Interviewer: Which surface of the target does this antibody Fv cover?

Designer: A mostly helical face, with adjoining loops, of a DUF1456 domain-containing protein from Pasteurellaceae. All structures and outcomes here come from computational prediction, with no binding measured.

Interviewer: The target sequence is: MDKNTIFAKLFRLTPFSYDIPSFIELMAKSGYSVTKSQINCWQRREGTEKSRPVPDFVFEVIFSYLFERKVKGLEIIPRFEEKNE

The starting design is: VH: QVQLVESGGGVVRPGRSLRLSCAASGFTGPPLIMNWVRQAPGKGLEWVAYIIVADNIKYYRDSVKGRFTISRDDSKNTLYLQMNSLRTEDTAVYYCARLQRSPGGSPFHPEPIEVWGLGTTVTVSS VL: DIVMTQSPLSLSVTPGEPASISCRSSQSLENSYGPSDVDWYLQKPGHSPQLLIYLVSKRASGVPDRFSGSGSGTEYTLKISRVEAEDVGVYYCMQDFDRTRTFGQGTKLEIK

The predicted pose of the binder on its target:
Amino acid sequence: MDKNTIFAKLFRLTPFSYDIPSFIELMAKSGYSVTKSQINCWQRREGTEKSRPVPDFVFEVIFSYLFERKVKGLEIIPRFEEKNE
Amino acid sequence: QVQLVESGGGVVRPGRSLRLSCAASGFTGPPLIMNWVRQAPGKGLEWVAYIIVADNIKYYRDSVKGRFTISRDDSKNTLYLQMNSLRTEDTAVYYCARLQRSPGGSPFHPEPIEVWGLGTTVTVSS
Amino acid sequence: DIVMTQSPLSLSVTPGEPASISCRSSQSLENSYGPSDVDWYLQKPGHSPQLLIYLVSKRASGVPDRFSGSGSGTEYTLKISRVEAEDVGVYYCMQDFDRTRTFGQGTKLEIK
């Protein structure tokens, strides 16, 4: 399983996959410039057209997010719920 | 030295338009989040709008939605606030701010960068 | 919009004495993955605002250690252990929770 496939599966376990702007804002607050186009490219299997290798900092931010949930005593993988906005 | 300089303020009648500019200089990289904040005479601070530069994602306070537009020209390193259908309650000093904060526990982000301009005055009166 | 309510709105302090400013939010500002996005600003007379505290409790660069922040949920506090003459101005709490940003009304700090 390549890194892009791992990222795609991990990203889908987070609420960010249903609210891309919230992920982009988290990245901006973390000091990283990230676009929706890049996120889409990172979710394509490596070696396919328009794929881009997912950078290591993306995993660092996502794992830090999940780790902080454990520190707070929450379920590590958040329950997926539809937003009520 | 890092600097933000606002311009484009003035005195206008209700219903008119103004465009504010914020020129950035001395920064070592592009901004990530840029803000407009205003302060009415004798009043507190009020957030107006911000932009997440990477994907041009924009958020506005409710009272200005549909009337104000935040935008940025990367080539000129300049932030804009287009203010249409101005009202007397829009009278304020308008600050431009680059507010980038380190999240708690992030090992890859440097200390927060916080820079404010000196403000530009907008007066809307009949 | 999330309302941030500051208390007190005005504070008169003898130099060298402590000061405490509270800020209450209309809803919890807890996020699931880190410190709340609650900041404290000082606006000195005739100046632009300056960041003092970010993420509830972290001091911005160059801010003296007599300033401290704390809080969780809906209640957040800025403390000044020993007020100095240079601390005069208006203090604002600000929340940056989920696409909304709001300031408290401000607390004017004066020297007795």

With each chain numbered sequentially, how do they meet?

Designer: Heavy-chain CDR-H1 and CDR-H2 lie over the target from Pro21 to Thr35. Light-chain CDR-L1 reaches target Tyr65, Arg69 and Lys72, while CDR-L3 forms salt bridges with target Asp19, Glu25 and Lys29.

Interviewer: What happens in the first trial, heavy-chain I52G/D55E/R101S/P107N?

Designer: Predicted binding is greatly reduced. Originally, heavy-chain Ile52 rests against target Glu25, Asp55 against target Ile24 and Thr35, and Pro107 against target Glu60, while Arg101 grazes target Lys29. The variant cannot be placed reliably, so its contacts are unknown. Glycine may leave a hollow where isoleucine sits, but no mutation is isolated.

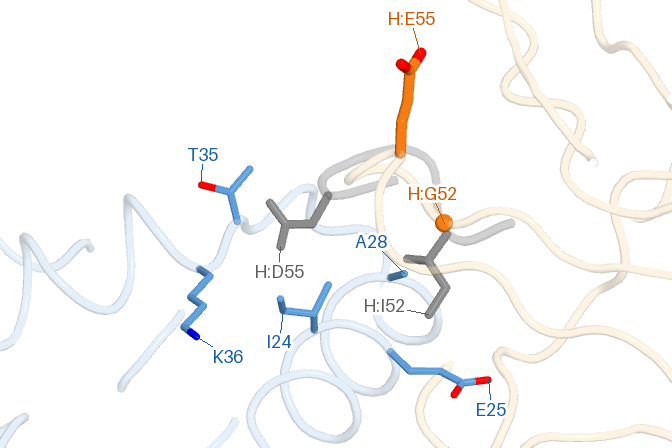
Heavy-chain I52G/D55E is overlaid on the earlier pose, with old side chains gray, new ones orange and target residues, including Ile24, Glu25 and Thr35, blue. Only one of the repeated predictions is pictured each time, with dashes for its possible hydrogen bonds; a bond that most other predictions lack is treated as absent in the text.

Interviewer: And light-chain G34D/R99I?

Designer: That is expected to be a much weaker binder, with no dependable pose. The backbone of light-chain Gly34 normally hydrogen-bonds to target Lys72, and Arg99 pairs with target Asp19. Uncharged isoleucine cannot keep that salt bridge, which may explain part of the loss.

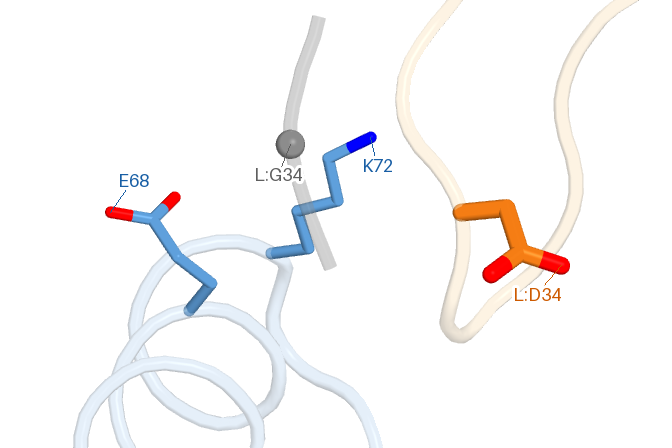
Light-chain G34D is overlaid on the earlier pose beside target Glu68 and Lys72.

Interviewer: What about light-chain Y33D/G34I?

Designer: It is inferior by the score. Light-chain position 33 trades aromatic packing against target Leu26 and Tyr65 for a backbone hydrogen bond to Tyr65. Position 34 leaves target Lys72 to lie against Ser22, Glu25 and Lys29. The pose shifts, and light-chain Pro35 takes over the tyrosine's contacts. Salt bridges from light-chain Glu30 to target Lys72 and light-chain Asp37 to target Lys29 disappear, perhaps outweighing the new packing.

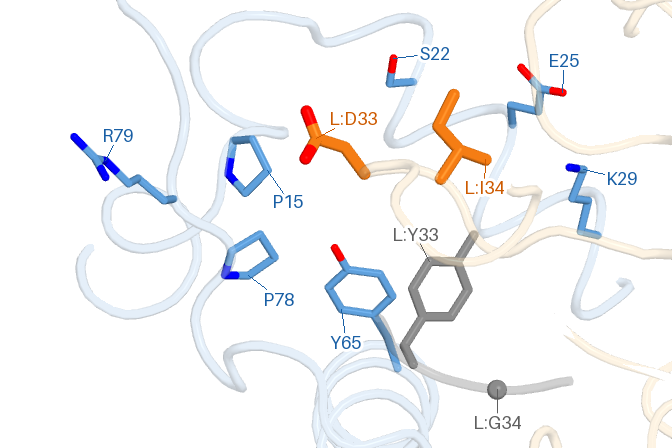
Light-chain Y33D/G34I appears near target Ser22, Glu25, Lys29 and Tyr65, with the old binder laid onto the new pose.

Interviewer: How does heavy-chain A54N with light-chain Y33T fare?

Designer: It is predicted to destabilize the complex severely, leaving the pose uncertain. Heavy-chain Ala54 only skims target Ser33 through Thr35. Asparagine might crowd that loop, or threonine might cover target Leu26 and Tyr65 less well than light-chain Tyr33 does.

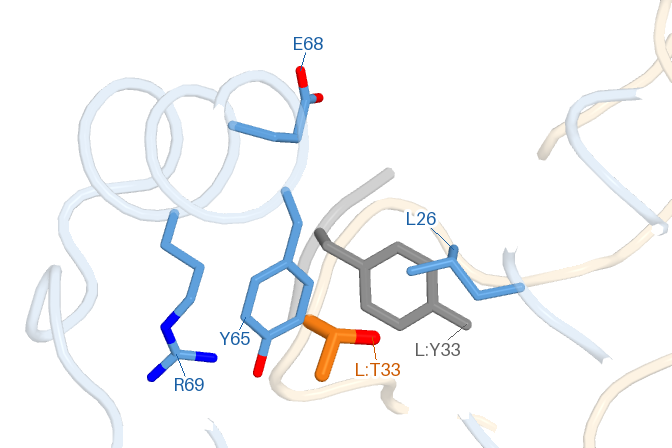
Light-chain Y33T is shown with target Leu26, Tyr65 and Arg69.

Interviewer: Take heavy-chain L32H/P107N with light-chain S32Y/G34E.

Designer: Predicted binding is sharply reduced, and no reliable arrangement emerges. Beforehand, heavy-chain Leu32 nestles against target Ala28, Gly31 and Ser33, and Pro107 meets target Glu60. Light-chain Ser32 and Gly34 hydrogen-bond to target Arg69 and Lys72 respectively. Polar histidine may suit the leucine's niche poorly, though the effects cannot be separated.

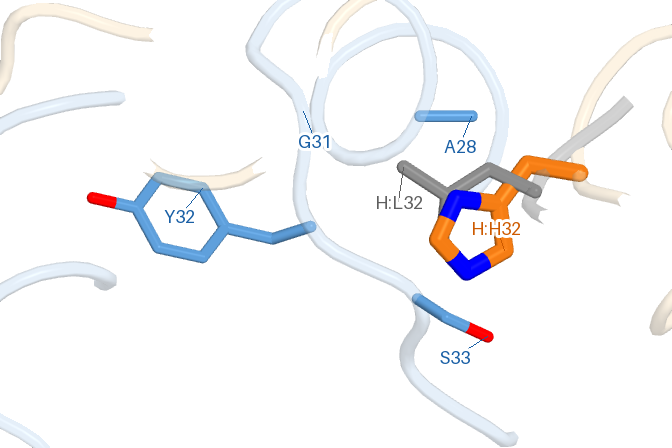
Heavy-chain L32H is shown with target Ala28, Gly31, Tyr32 and Ser33.

Interviewer: What of heavy-chain D55L/R101L with light-chain S32R/D98E?

Designer: This is far inferior by the score, with no trustworthy pose. The original heavy-chain residues lie by target Ile24, Thr35 and Lys29, and light-chain Asp98 sits near the similarly charged target Glu85. Light-chain Ser32 hydrogen-bonds to target Arg69, so an arginine there could introduce repulsion, one possible cause among several.

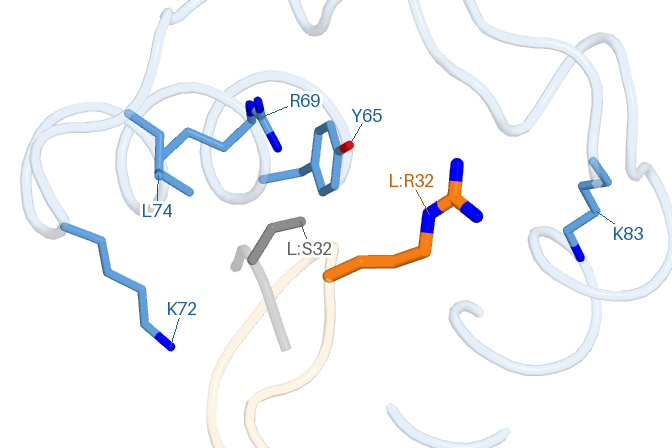
Light-chain S32R is overlaid on the earlier pose near target Tyr65, Arg69 and Lys72.

Interviewer: And heavy-chain D55G with light-chain R99G?

Designer: The pair is predicted to weaken binding greatly. The new contacts are unresolved, but glycine has no side chain to replace heavy-chain Asp55 against target Ile24 and Thr35, or light-chain Arg99 opposite target Asp19.

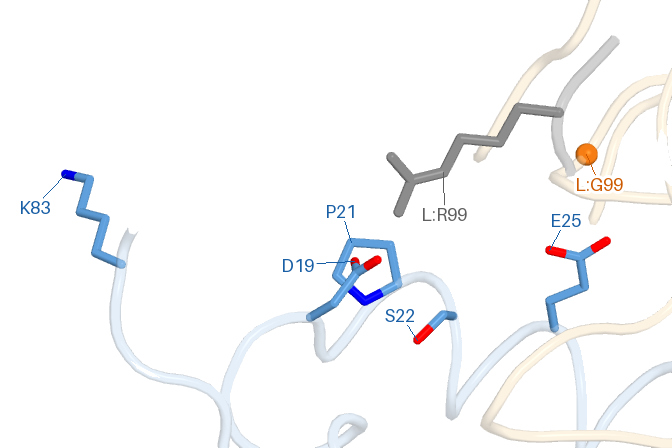
Light-chain R99G is shown with target Asp19, Pro21 and Ser22.

Interviewer: Suppose light-chain R99G comes with heavy-chain H109I instead.

Designer: It too is expected to be a much weaker binder, without a settled pose. Heavy-chain His109 has no consistent target contact, so suspicion falls on losing the salt bridge to target Asp19, although a change in CDR-H3 shape remains possible.

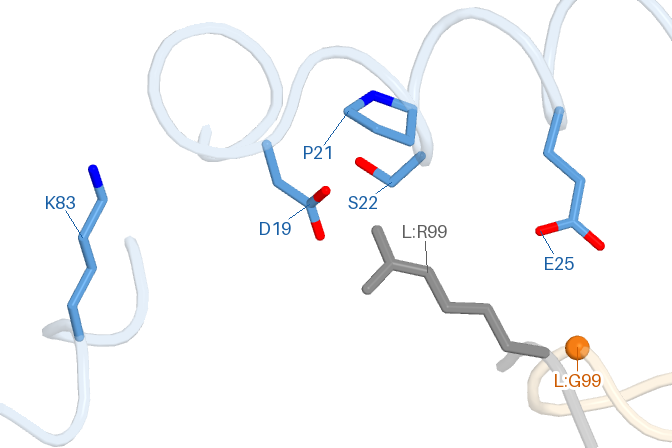
Light-chain R99G appears with target Asp19, Glu25 and Lys83.

Interviewer: How about heavy-chain Y59F/P103I with light-chain N31R/Y33H?

Designer: Predicted binding is heavily reduced, and the placement is unclear. Heavy-chain Tyr59 only brushes target Pro21 and Glu25, as Pro103 does target Ser30. Light-chain Asn31 has a backbone hydrogen bond to target Lys72, and Tyr33 leans on target Leu26 and Tyr65. Disturbing that more engaged loop is a plausible cause.

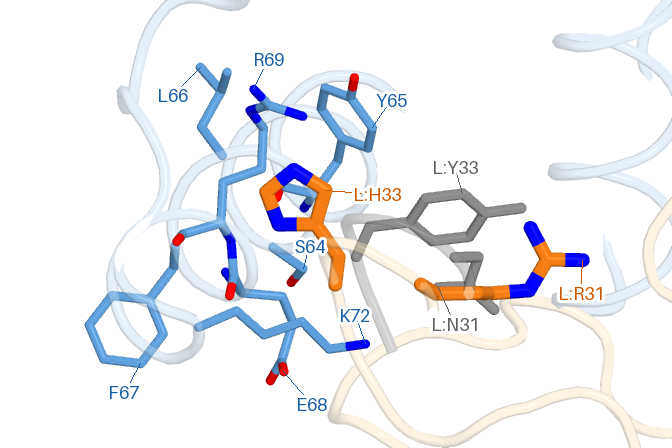
Light-chain N31R/Y33H is overlaid on the earlier pose near target Tyr65, Arg69 and Lys72.

Interviewer: What does heavy-chain Y50L/S102T do?

Designer: It is predicted to destabilize the complex greatly, with no credible pose. Heavy-chain Tyr50 both presses against and hydrogen-bonds to target Glu25, whereas Ser102 has no regular partner. Leucine lacks a hydroxyl to offer the carboxylate, making it the likelier culprit.

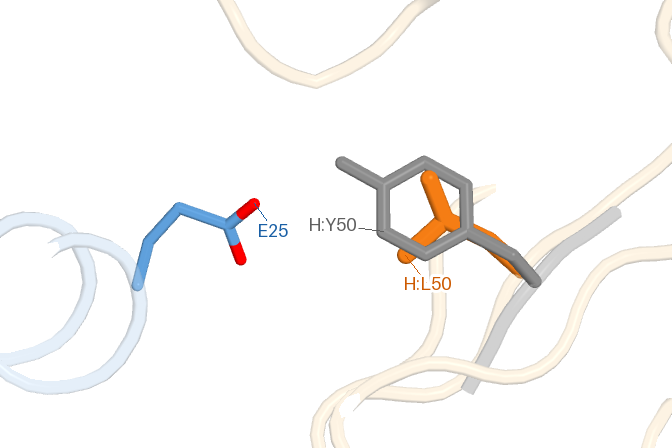
Heavy-chain Y50L is shown with target Glu25.

Interviewer: And heavy-chain F108T with light-chain D96W?

Designer: That is expected to be a weaker binder. Heavy-chain position 108 grazes target Tyr32 and Glu60 either way. Light-chain Asp96, although near the negative target Glu25, holds target Lys29 through a salt bridge and a backbone hydrogen bond. Tryptophan merely rests against the lysine, and its bulk may suit this polar spot poorly.

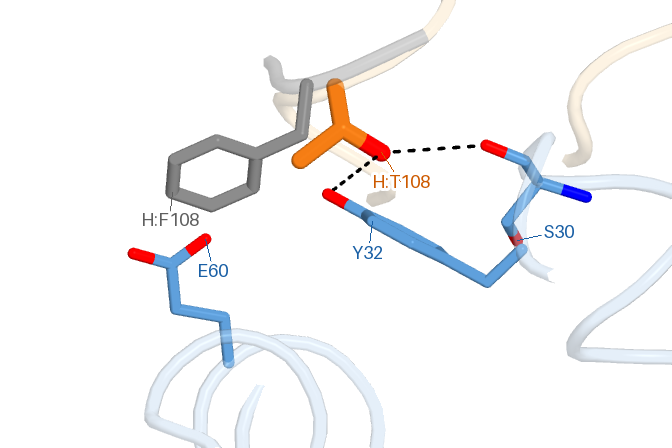
Heavy-chain F108T is shown with target Ser30, Tyr32 and Glu60.

Interviewer: What about heavy-chain F108P with light-chain D37P?

Designer: It is far inferior by the score and cannot be positioned with confidence. Heavy-chain Phe108 has little contact to lose, but light-chain Asp37 forms a salt bridge with target Lys29. Proline removes that charge, and its rigid ring could distort either loop.

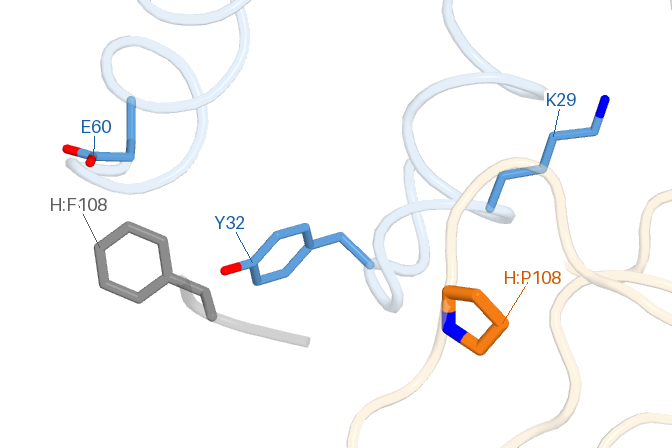
Heavy-chain F108P is overlaid on the earlier pose near target Lys29, Tyr32 and Glu60.

Interviewer: How does heavy-chain R101Q with light-chain G34E fare?

Designer: Predicted binding is improved, and this replaces the start as the working design. Heavy-chain position 101 moves its glancing contact from target Lys29 to Ser30 and Gly31. Light-chain Glu34 exchanges the backbone bond to target Lys72 for a salt bridge with Lys83, despite the target's negative Asp19 nearby.

Light-chain Ser32 also gains a backbone hydrogen bond to target Arg69, and light-chain Tyr33 reaches target Pro15 and Phe16. These gains apparently outweigh a lost salt bridge between light-chain Asp37 and target Lys29.

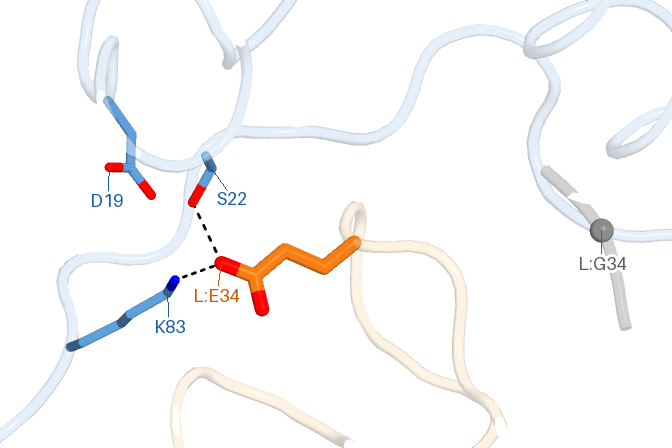
Light-chain G34E appears near target Asp19, Ser22 and Lys83, with the old binder laid onto the new pose.

Interviewer: On that background, what about heavy-chain S102H/G105Y?

Designer: Predicted binding is essentially unchanged, so the working design stays. Heavy-chain position 102 lacks a steady contact before and after, while position 105 goes from none to brushing target Gly31 and Tyr32. The rings probably bury too little surface to matter.

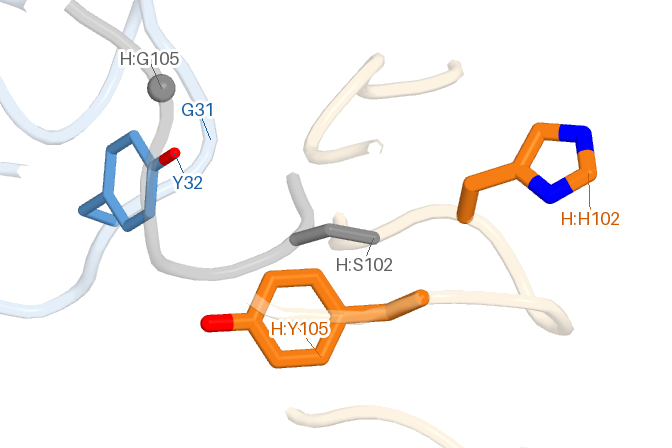
Heavy-chain S102H/G105Y appears with target Gly31 and Tyr32, with the old binder laid onto the new pose.

Interviewer: And light-chain R99G/R101E?

Designer: It is predicted to weaken binding drastically, leaving no reliable pose. In the working design, light-chain Arg99 bridges to target Asp19 and Glu85 while lying against the positive Lys83. Light-chain Arg101 sits near target Lys29, so reversing its charge might look helpful. However, removing both arginines probably mismatches the target's nearby acidic residues.

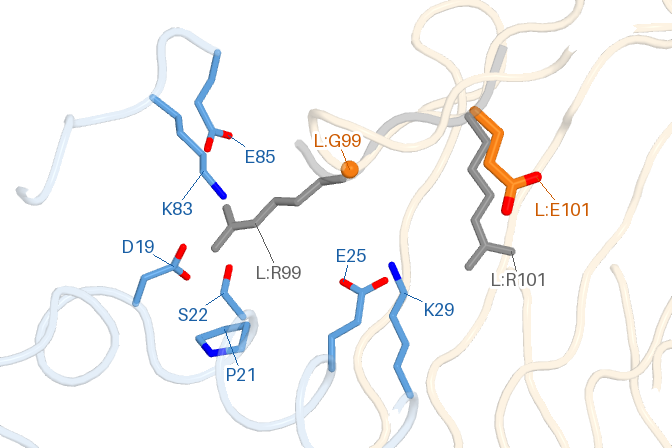
Light-chain R99G/R101E is overlaid on the earlier pose near target Asp19, Glu25, Lys29 and Glu85.

Interviewer: What comes of heavy-chain P112L with light-chain Y33R?

Designer: The pair is predicted to stabilize the complex, and both mutations are carried forward. Heavy-chain Leu112 lies against target Lys29, where proline has no lasting contact; a lysine's hydrocarbon stem can suit a nonpolar partner. Light-chain Arg33 keeps only target Pro15, giving up the tyrosine's packing with Phe16, Asp19, Pro78 and Phe80 and its hydrogen bonds to Asp19 and Tyr65.

Elsewhere, heavy-chain Leu32 adds packing with target Tyr32, light-chain Glu30 settles against target Lys72, and light-chain Asn31 gains a backbone hydrogen bond to target Arg69. Light-chain Glu34 loses its bridge to target Lys83. These mixed contacts do not reveal which mutation helps.

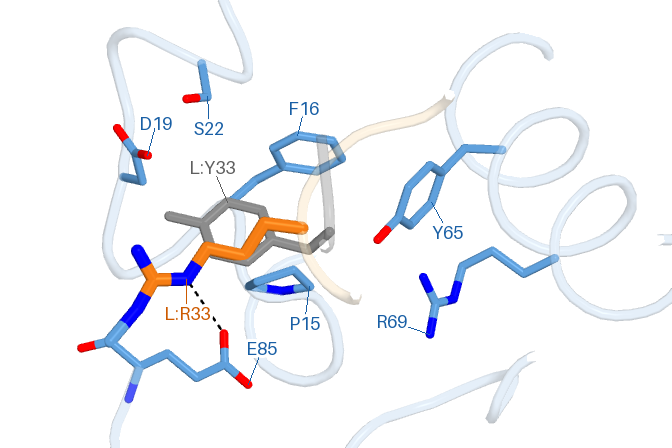
Light-chain Y33R is shown with target Pro15, Phe16, Asp19 and Tyr65.

Interviewer: How about heavy-chain Q101R/F108T with light-chain E34Y/D96N?

Designer: This is expected to be a stronger binder and becomes the working design. Light-chain Glu34 only skims target Ser22 and Tyr65, whereas tyrosine fits against Ser22 and Glu25. Light-chain Asn96 loses the salt bridge and most contact with target Lys29, but removes a negative charge beside Glu25.

Heavy-chain Gln101 by now touches target Gly31 and hydrogen-bonds to its backbone, and the restored arginine does likewise. Heavy-chain Thr108 drops a backbone bond to target Tyr32 and just grazes Glu60. Added packing and less repulsion around target Glu25 may explain the gain, without crediting any single mutation.

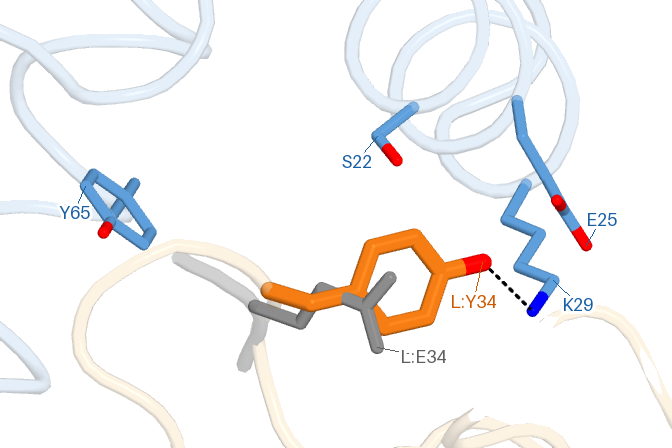
Light-chain E34Y is shown with target Ser22, Glu25, Lys29 and Tyr65.

Interviewer: Which design is best overall?

Designer: That one, which is far superior to the start by the score. It carries heavy-chain F108T/P112L and light-chain Y33R/G34Y/D96N, and its interface is confidently predicted. Its sequence is: VH: QVQLVESGGGVVRPGRSLRLSCAASGFTGPPLIMNWVRQAPGKGLEWVAYIIVADNIKYYRDSVKGRFTISRDDSKNTLYLQMNSLRTEDTAVYYCARLQRSPGGSPTHPELIEVWGLGTTVTVSS VL: DIVMTQSPLSLSVTPGEPASISCRSSQSLENSRYPSDVDWYLQKPGHSPQLLIYLVSKRASGVPDRFSGSGSGTEYTLKISRVEAEDVGVYYCMQNFDRTRTFGQGTKLEIK

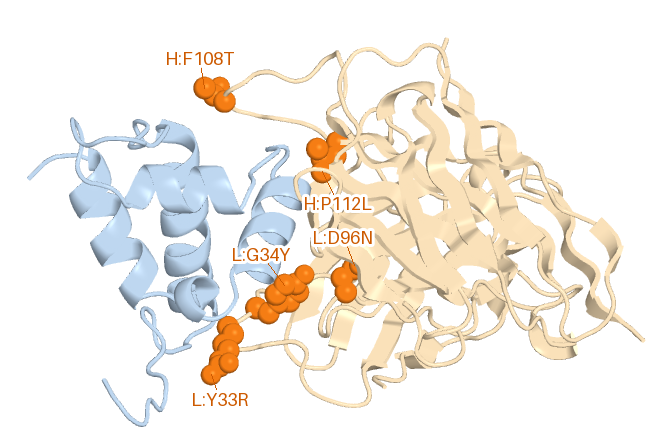
The whole final complex shows the target in pale blue and the binder in pale orange, with side chains differing from the start as orange spheres.

Interviewer: So what does this target want from a binder?

Designer: The predictions favor complementary charges: light-chain Arg99 for target Asp19, light-chain Arg101 for target Glu25, light-chain Asp37 for target Lys29 and light-chain Glu30 for target Lys72. Target Glu25 also takes a hydrogen bond from heavy-chain Tyr50 and aromatic packing from light-chain Tyr34, with a small neutral residue at light-chain 96.

They also favor nonpolar packing: heavy-chain Leu32 and Ile33 around target Ala28, heavy-chain Ile52 and Ile57 along target Pro21 to Glu25, heavy-chain Leu112 on target Lys29, and light-chain Pro35 against target Phe16, Leu26 and Tyr65.

They argue against replacing light-chain Arg99 or heavy-chain Tyr50 and Asp55, shrinking light-chain 33, or placing tryptophan at light-chain 96 or proline at light-chain 37. These are inferences from grouped mutations, and context matters: light-chain G34E and heavy-chain F108T each appear in variants predicted to strengthen binding and in others predicted to weaken it.